Reshaping an antibody against a PTS EIIB domain

The surface this antibody covered was a patchwork of strands, loops and a short stretch of helix, with small hydrophobic side chains set among charged and polar ones. It belonged to a PTS EIIB type-1 domain-containing protein from the Terrabacteria group. All the structures here were computed, and every verdict on binding is a prediction from a modelled interface, not a measurement.

The target sequence: MRDRALKFIEALGGIDNIEEIEGCITRLRGTVVDAGKVDLKKLKGLGIVGQPILMGKGIQIVVGTYAELIGTAINEIMRGK

The starting binder, an antibody Fv with a heavy and a light chain: VH: EVQLVESGGGLVKPGGSLKLSCTASGFTFSSYSMSWVRQTPEKRLEWVAFISKSGKIKYYPDTVKGRFTISRDNAENTLYLQMSSLKSEDTAIYYCARGSNGPLAYWGLGTTLTVSS VL: DIQMTQSPSSLSASLGGRVTITCKASQDIFKDLAWYQHKPGKGPRLLIHYASTLQPGIPSRFSGSGSGRDYSFSISNLEPEDVATYYCLQGMDDLSFGAGTKLELK

Predicted complex (target, then binder):
Amino acid sequence: MRDRALKFIEALGGIDNIEEIEGCITRLRGTVVDAGKVDLKKLKGLGIVGQPILMGKGIQIVVGTYAELIGTAINEIMRGK
Amino acid sequence: EVQLVESGGGLVKPGGSLKLSCTASGFTFSSYSMSWVRQTPEKRLEWVAFISKSGKIKYYPDTVKGRFTISRDNAENTLYLQMSSLKSEDTAIYYCARGSNGPLAYWGLGTTLTVSS
Amino acid sequence: DIQMTQSPSSLSASLGGRVTITCKASQDIFKDLAWYQHKPGKGPRLLIHYASTLQPGIPSRFSGSGSGRDYSFSISNLEPEDVATYYCLQGMDDLSFGAGTKLELK
């Protein structure tokens, strides 16, 4: 899960661009600091369903059953673990 | 040992309501998301509800949306499924399952709902 | 939503034999596919996740493979306790199960 988490962090504009993120069943949901740093094309290349939803600072991505593990891994990396 | 025990199933007429419970033990209940999955008389398995760890986020497929409400009481280690406007196609064995670890690996034994005239 | 087509619906095989069950998704599910065993009176048992990874404690005579839309599950050296219904589950969007395969012994 760490390798997938690093790719999502990069596509979201890096650690400093993620305010919060959480996995919920099949979806990653959260908020970013600067929506302009989110690379939507890169997100679509990470094995997702449909289009990422980016509205204001909010983001939602359908990533599959491992969404909660990916979200946990992203948060662990953000905390320096 | 992780244990999930469903209860509250029974016989209900169409249009009726019923609330299922699932009591959890052997793990920190508040640290895990939970789901309800049902098995129909035709032996098909269908996911019917999801709730996040905190209880703030809930998801349902269109087949039950508006009729079913998942909830949890983390202090009592209990998951609920409130069902209303029940239809004959809701007849099934209902399982609770623990999430948060990828695919659902821990399931209860099920409780049976029958919706019949 | 993602449709799962599981084949066959039932099969009968001899002790010590080998069976193969397939699931086809309506779109790419990126190996987000699990296989479950279900016996009456019990909850489903997770055997395989991520198409090919065995759950801890599951015998190696169970195996899975596939990618994209096409996935296979096999049981070798069949034993009496393998009599059950088997399901695939896609986990990419809104969790959906295949229709199931009932395995019986001859």
């Amino acid at each position: 899960m760490r390798d997938r988490a690093l790719k999502f962090i990069e596509a979201l504009g890096g650690i400093d661009n993620i305010e919060e993120i959480e996995g919920c069943i099949t979806r990653l949901r959260g908020t970013v600091v600067d929506a302009g740093k989110v690379d939507l094309k890169k997100l679509k290349g990470l094995g997702i369903v449909g289009q990422p939803i980016l509205m204001g600072k909010g983001i939602q991505i359908v990533v599959g059953t491992y969404a909660e593990l990916i979200g946990t891994a992203i948060n662990e990396i953000m905390r320096g673990k | 040992e992780v244990q999930l025990v469903e209860s509250g199933g029974g016989l209900v007429k169409p249009g009726g309501s019923l609330k299922l419970s699932c009591t959890a033990s052997g793990f920190t209940f508040s640290s895990y998301s939970m789901s309800w999955v049902r098995q129909t008389p035709e032996k098909r398995l269908e996911w019917v509800a999801f709730i996040s760890k905190s209880g703030k986020i809930k998801y349902y497929p269109d087949t039950v949306k508006g009729r079913f409400t998942i909830s949890r009481d983390n202090a009592e280690n209990t998951l609920y499924l409130q069902m209303s406007s029940l239809k004959s196609e809701d007849t099934a064995i209902y399982y609770c399952a623990r999430g948060s670890n990828g695919p659902l690996a821990y399931w209860g034994l099920g409780t049976t709902l029958t919706v019949s005239s | 939503d993602i449709q799962m087509t599981q084949s066959p619906s039932s099969l009968s095989a001899s002790l010590g034999g080998r069976v193969t069950i397939t699931c086809k998704a309506s779109q790419d599910i990126f190996k987000d596919l699990a296989w479950y065993q279900h016996k009456p009176g019990k909850g489903p048992r997770l055997l395989i996740h991520y198409a090919s990874t065995l759950q801890p404690g599951i015998p190696s005579r169970f195996s899975g493979s596939g990618s994209g839309r096409d996935y296979s599950f096999s049981i070798s050296n069949l034993e009496p306790e393998d009599v059950a219904t088997y399901y695939c589950l896609q986990g990419m969007d809104d969790l959906s199960f295949g229709a199931g395969t009932k395995l019986e012994l001859k």

Numbering runs sequentially along each chain and follows no antibody scheme. Binder residues are marked heavy or light, and all others belong to the target. A script chose the changes, and each candidate was compared with the parent, the best design up to that point.

1. The first candidate changed D to S at position 32 of the light chain, in CDR-L1. The aspartate had rested against target T65, hydrogen bonding to its side chain and backbone. The change weakened predicted binding and was dropped. The complex could not be placed reliably, so the serine's contacts are unknown, but a shorter, uncharged side chain probably could not reproduce that hold.

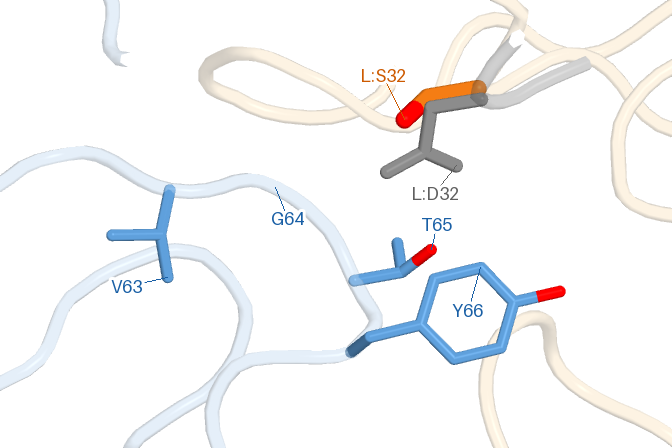
Light D to S at position 32 beside target V63, G64, T65 and Y66, with the old side chain gray, the new one orange and the target's residues blue. Throughout, dashed lines are the polar contacts of just the one model drawn; the text counts only contacts that most of the models share.

2. In CDR-L3, light M92 lay across a hydrophobic patch formed by target I48, V49 and V63. The binder was modified by M to V at this position, and its predicted affinity fell, so the parent stayed. No trustworthy structure emerged. Valine is short and branches close to the backbone, and it may have lacked methionine's flexible reach.

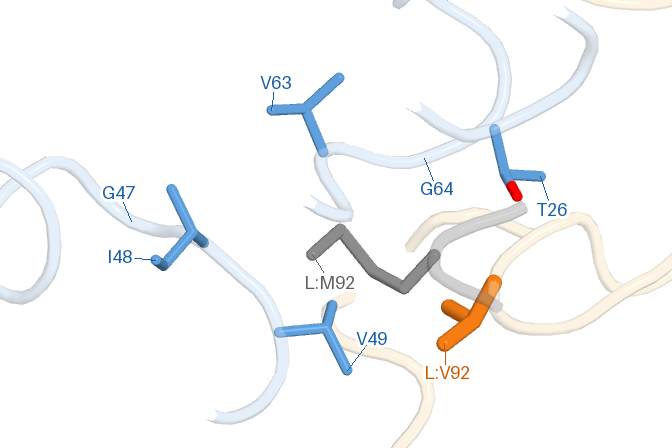
Light M to V at position 92, with target I48, V49, V63 and their neighbours.

3. Heavy S100, in CDR-H3, hydrogen bonded to target E68 through both backbone and side chain. With S to Y at position 100, the binder's affinity was expected to fall, and the serine was kept. The binding geometry was left uncertain, though a large ring could plausibly have disturbed a spot where a small hydroxyl had fitted.

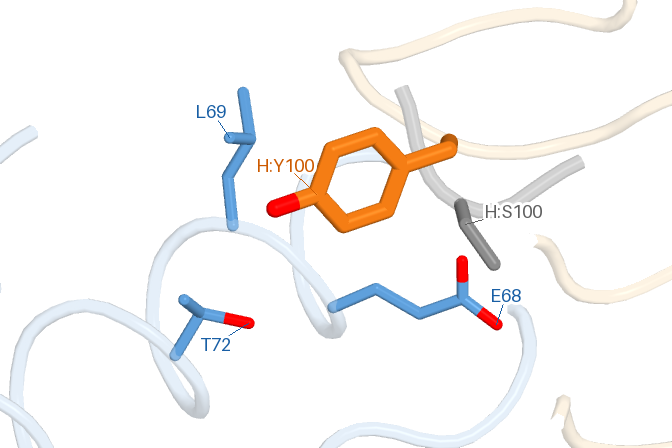
Heavy S to Y at position 100, near target E68, L69 and T72.

4. Next came F to V at position 50 of the heavy chain, where the CDR-H2 phenylalanine pressed against target C24, I25 and E68. The change helped predicted binding greatly, and this candidate became the parent. The valine touched only I25. Heavy I57 gained contact with R29, while heavy W47 left I25, and E68 lost its hydrogen bonds to heavy S33 and the heavy S100 backbone. Those contacts do not explain the gain, although removing a bulky ring may have let the surfaces settle more comfortably.

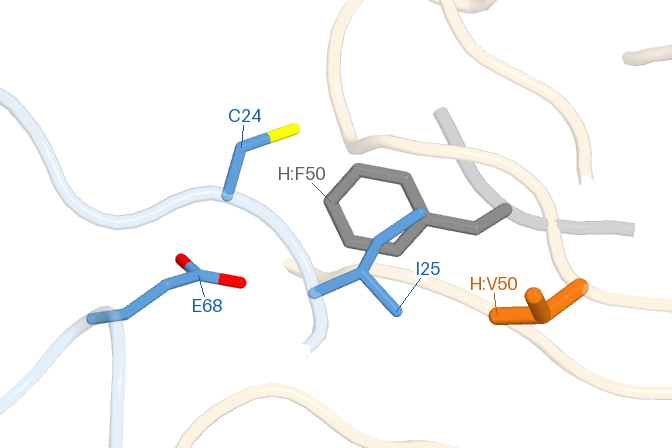
Heavy F to V at position 50, facing target C24, I25 and E68.

5. This candidate paired heavy Y to E at position 59 with light M to I at position 92. The tyrosine had leaned on target I25 and R27, while the methionine covered I48, V49 and V63 and made a backbone hydrogen bond with G64. Interaction was strongly disfavoured in the model, and neither change was kept. The glutamate formed a salt bridge with R29, but the isoleucine held only V49, and light F30 lost G47. Lost packing may have outweighed the new charge pair, though the blame cannot be divided between the changes.

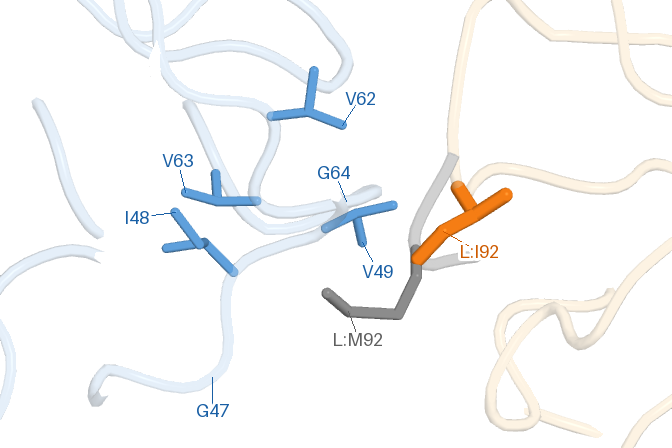
Light M to I at position 92, with target I48, V49, V62, V63 and G64.

6. Light D93 formed a salt bridge with target R27 and sat against V49 and V62. Here D to N at position 93 kept predicted binding about steady, and the parent stood. Asparagine gave up the salt bridge but still met both valines, suggesting that shape mattered more than charge at this site.

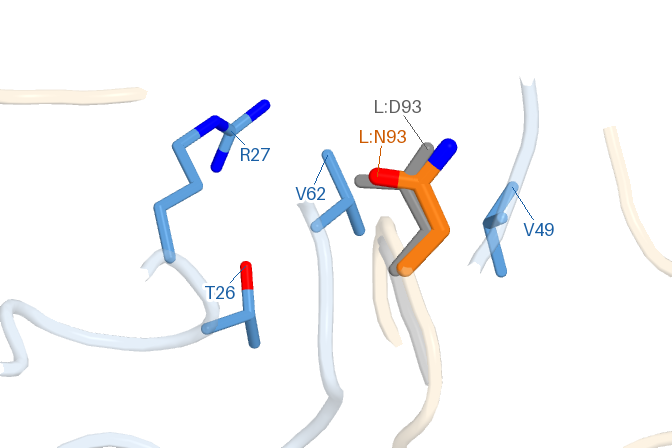
Light D to N at position 93, among target T26, R27, V49 and V62.

7. Heavy S100 still had a side-chain hydrogen bond to target E68. Changing S to K at position 100 weakened computed binding, so the serine remained. A lysine near a glutamate might have formed a salt bridge, but this one found no lasting partner on the target. As with tyrosine, the larger side chain seemed a poor substitute for serine's short hydroxyl.

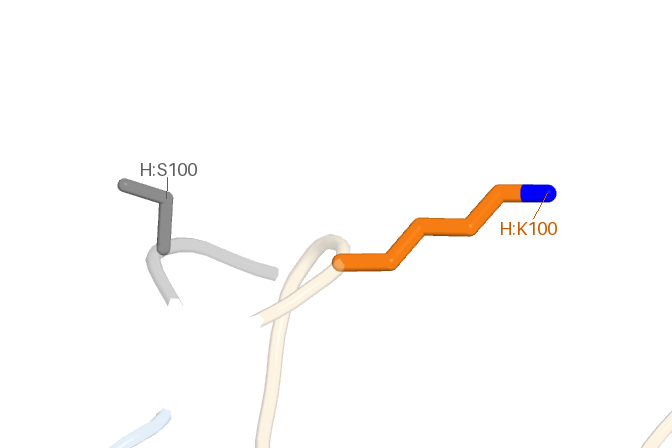
Heavy S to K at position 100, with the old binder overlaid on the new pose and no target residue close enough to draw.

8. Heavy S to V at position 33 arrived together with light M to R at position 92. The serine had only grazed target I25 and E68, while the methionine held its hydrophobic patch and backbone bond to G64. Predicted affinity fell sharply, and both changes were discarded. The model gave no dependable arrangement. Putting a charge against I48, V49 and V63 could have been costly, but the valine may also have contributed.

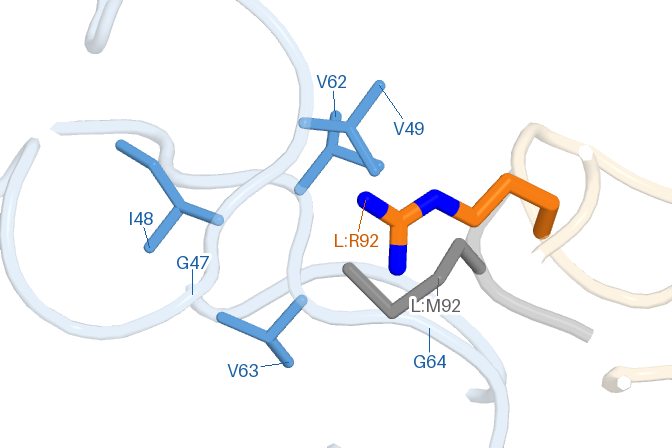
Light M to R at position 92, beside target I48, V49, V63 and nearby residues.

9. Two heavy-chain serines changed at once: S to G at position 33 and S to T at position 100. The first had brushed target I25 and E68, and the second had hydrogen bonded to E68. Carrying both changes, the binder was expected to lose affinity, and the parent was retained. Neither new residue kept a consistent contact. Glycine has no hydroxyl, and threonine's extra methyl may have misdirected its own, but their effects were not separated.

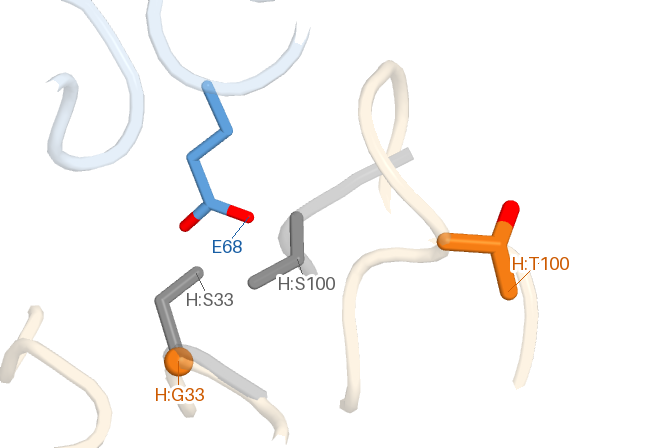
Heavy S to G at position 33 and S to T at position 100 near target E68, with the old binder overlaid on the new pose.

10. Heavy I to F at position 57 was evaluated alongside light F to R at position 30. The isoleucine had touched target C24 and R29, and the phenylalanine G47. The pair helped predicted binding and was carried forward as the new parent. Heavy F57 spread over E22, R29 and G30, while light R30 hydrogen bonded to the backbone of G47 and I48. Heavy S33 also took over from heavy S100 in bonding to E68. A broad ring suits a strand surface and arginine suits exposed carbonyls, so either change could have contributed.

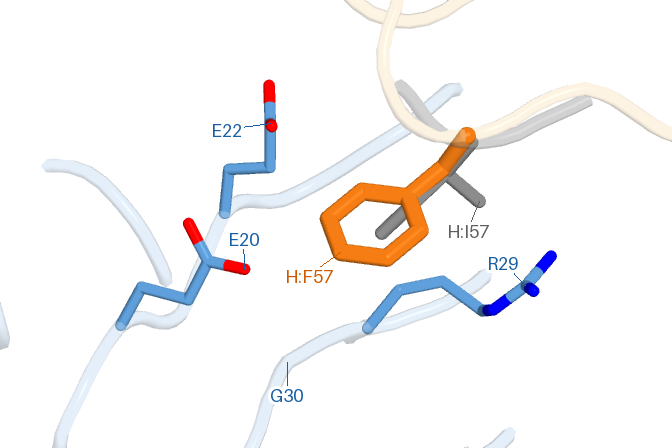
Heavy I to F at position 57 by target E20, E22, R29 and G30, with the old binder overlaid on the new pose.

11. This candidate combined heavy Y to T at position 32 with heavy Y to L at position 59. The first tyrosine had skimmed target E68, and the second had rested on C24 and R27. Predicted interaction was essentially unaffected, so the parent stayed. The threonine remained marginal, the leucine kept R27, and the heavy K58 backbone gained a hydrogen bond to R29. Neither ring appeared essential.

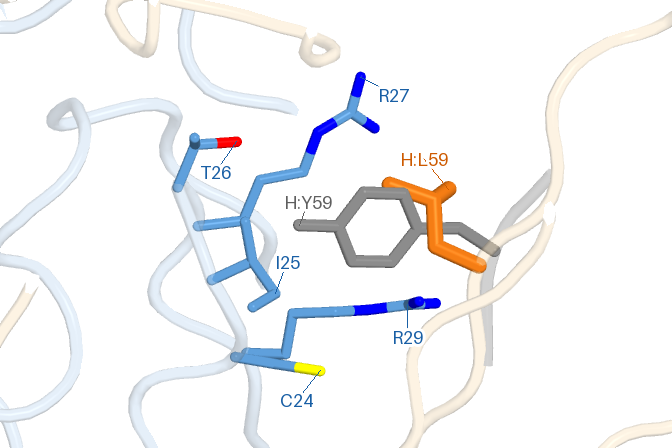
Heavy Y to L at position 59, with target C24, I25, R27 and R29.

12. Heavy I51 made only glancing contact with target C24. Here I to L at position 51 kept computed binding roughly level and was not adopted. Leucine touched C24 just as lightly, as might be expected for a conservative swap at a residue contributing little direct contact.

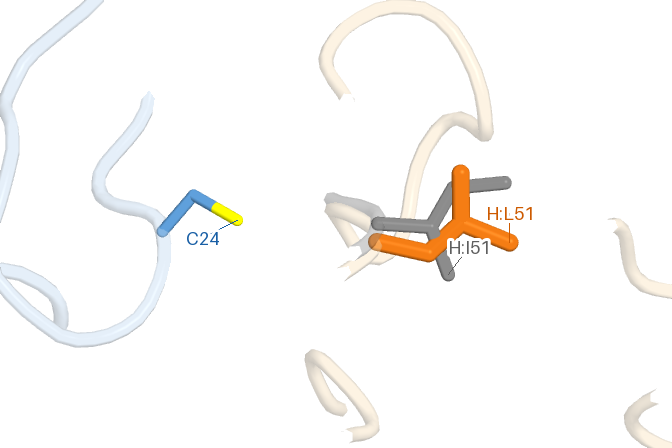
Heavy I to L at position 51, next to target C24.

13. Heavy S54 hydrogen bonded to target E22, and heavy P103 sat against T65. Together, S to A at position 54 and P to Y at position 103 weakened predicted binding and were set aside. The alanine lost touch with the target, while the tyrosine stayed on T65. Heavy G102 gained a backbone bond to T65, but light G91 lost a bond there and light R30 lost I48. The missing hydroxyl, the bulkier ring or both may have been responsible.

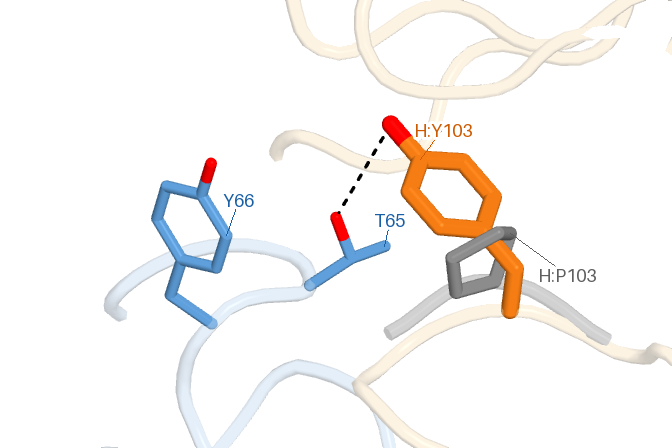
Heavy P to Y at position 103, beside target T65 and Y66.

14. The heavy chain was modified by K to Y at position 56 and G to N at position 99. The lysine had formed a salt bridge with target E20, and the glycine had no regular partner. Predicted affinity held about steady, leaving the parent in place. The tyrosine merely brushed E22, but the asparagine and heavy L104 both reached I25. Either the salt bridge was worth little or the new packing offset its loss.

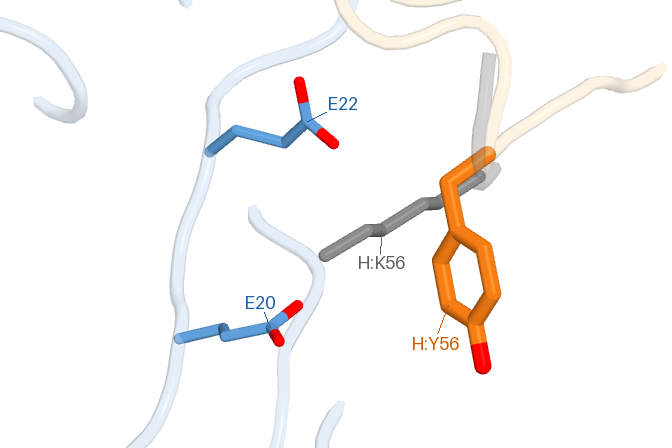
Heavy K to Y at position 56, near target E20 and E22.

15. Heavy I to P at position 51 was joined by heavy S to A at position 54, replacing a faint contact with target C24 and a hydrogen bond to E22. With both, affinity was expected to fall steeply, and the candidate was dropped. The new residues only grazed those partners, and heavy S33 lost its bond to E68. Since leucine had been tolerated at position 51, proline's backbone constraint may have distorted CDR-H2, though the lost hydroxyl was also a suspect.

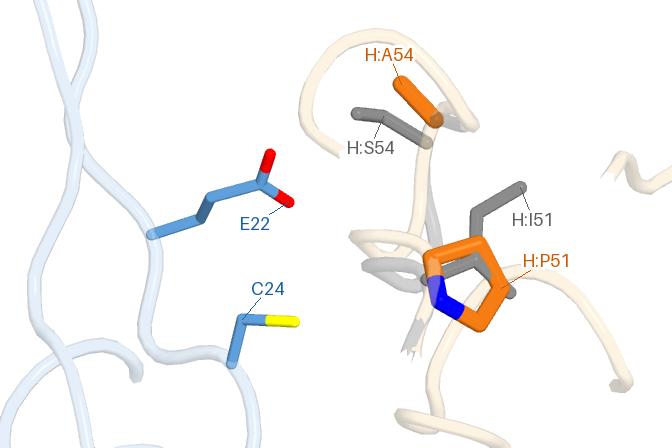
Heavy I to P at position 51 and S to A at position 54, with target E22 and C24.

16. In CDR-L2, light Y50 lay against target Y66. Changing Y to W at position 50 neither clearly helped nor hurt modelled binding, and the tyrosine stayed. Tryptophan preserved the Y66 contact and added a hydrogen bond to T65, while light G91 lost one to the same residue. The exchange appeared to be about even.

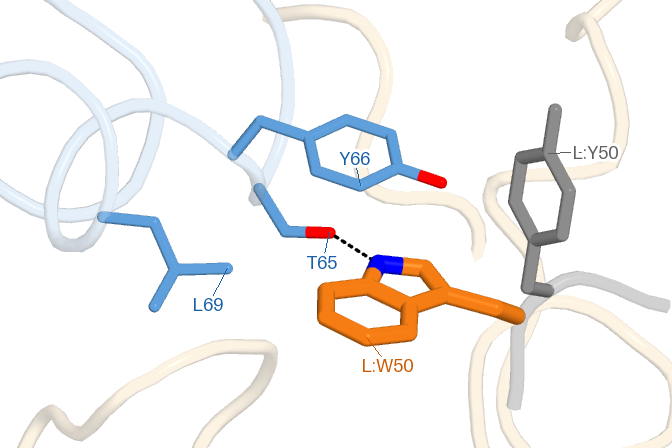
Light Y to W at position 50, with target T65, Y66 and L69.

17. Light R30 hydrogen bonded to the backbone of target G47 and I48. Under R to F at position 30, which restored the original residue, predicted interaction was disfavoured, so the arginine was kept. Phenylalanine touched G47 but could not make those bonds, and contacts around I25 and E68 reshuffled. Because heavy F57 stayed in place, this isolated a benefit from the arginine, probably through its backbone bonds. Whether heavy F57 helped by itself remained open.

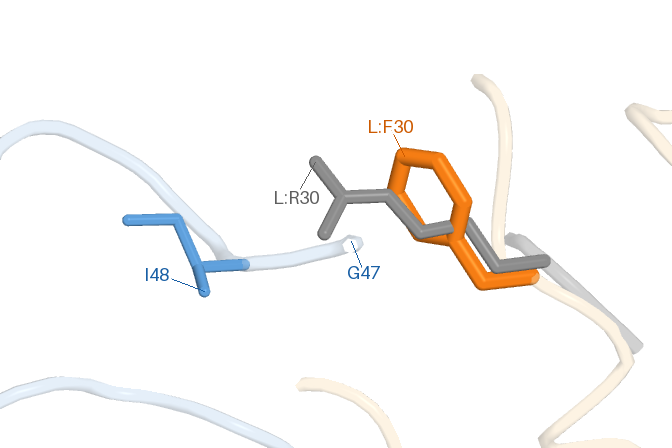
Light R to F at position 30 by target G47 and I48, with the old binder overlaid on the new pose.

The best design overall was candidate 10, carrying heavy F to V at position 50, heavy I to F at position 57 and light F to R at position 30. It was predicted to bind far better than the starting antibody, with moderate confidence in the modelled interface.

Its sequences: VH: EVQLVESGGGLVKPGGSLKLSCTASGFTFSSYSMSWVRQTPEKRLEWVAVISKSGKFKYYPDTVKGRFTISRDNAENTLYLQMSSLKSEDTAIYYCARGSNGPLAYWGLGTTLTVSS VL: DIQMTQSPSSLSASLGGRVTITCKASQDIRKDLAWYQHKPGKGPRLLIHYASTLQPGIPSRFSGSGSGRDYSFSISNLEPEDVATYYCLQGMDDLSFGAGTKLELK

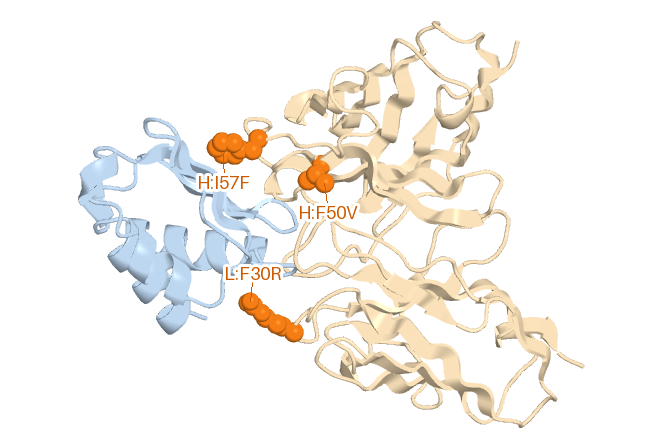
The whole final complex, with the target pale blue, the binder pale orange and the side chains that differ from the start as orange spheres.

For this target, the predictions favoured a compact hydrophobic residue at heavy 50 against C24 and I25, and arginine at light 30 to bond with the G47 and I48 backbone. They favoured keeping aspartate at light 32 on T65 and flexible methionine at light 92 by V49. Small hydroxyls also looked worth keeping: serine at heavy 100 and, on evidence from paired changes only, at heavy 33 near E68 and heavy 54 near E22. Phenylalanine at heavy 57 fitted over E22, R29 and G30, and either tyrosine or tryptophan at light 50 served against Y66.

The predictions argued against a bulky ring at heavy 50, larger side chains at heavy 100 and shortening light 32 or 92, and less directly against a charge at light 92 or proline at heavy 51. Salt bridges were a poor guide, since those from light 93 and heavy 56 disappeared in candidates with little predicted cost. What the models favoured was a comfortable fit around I25, with well-placed hydrogen bonds to the target's loops.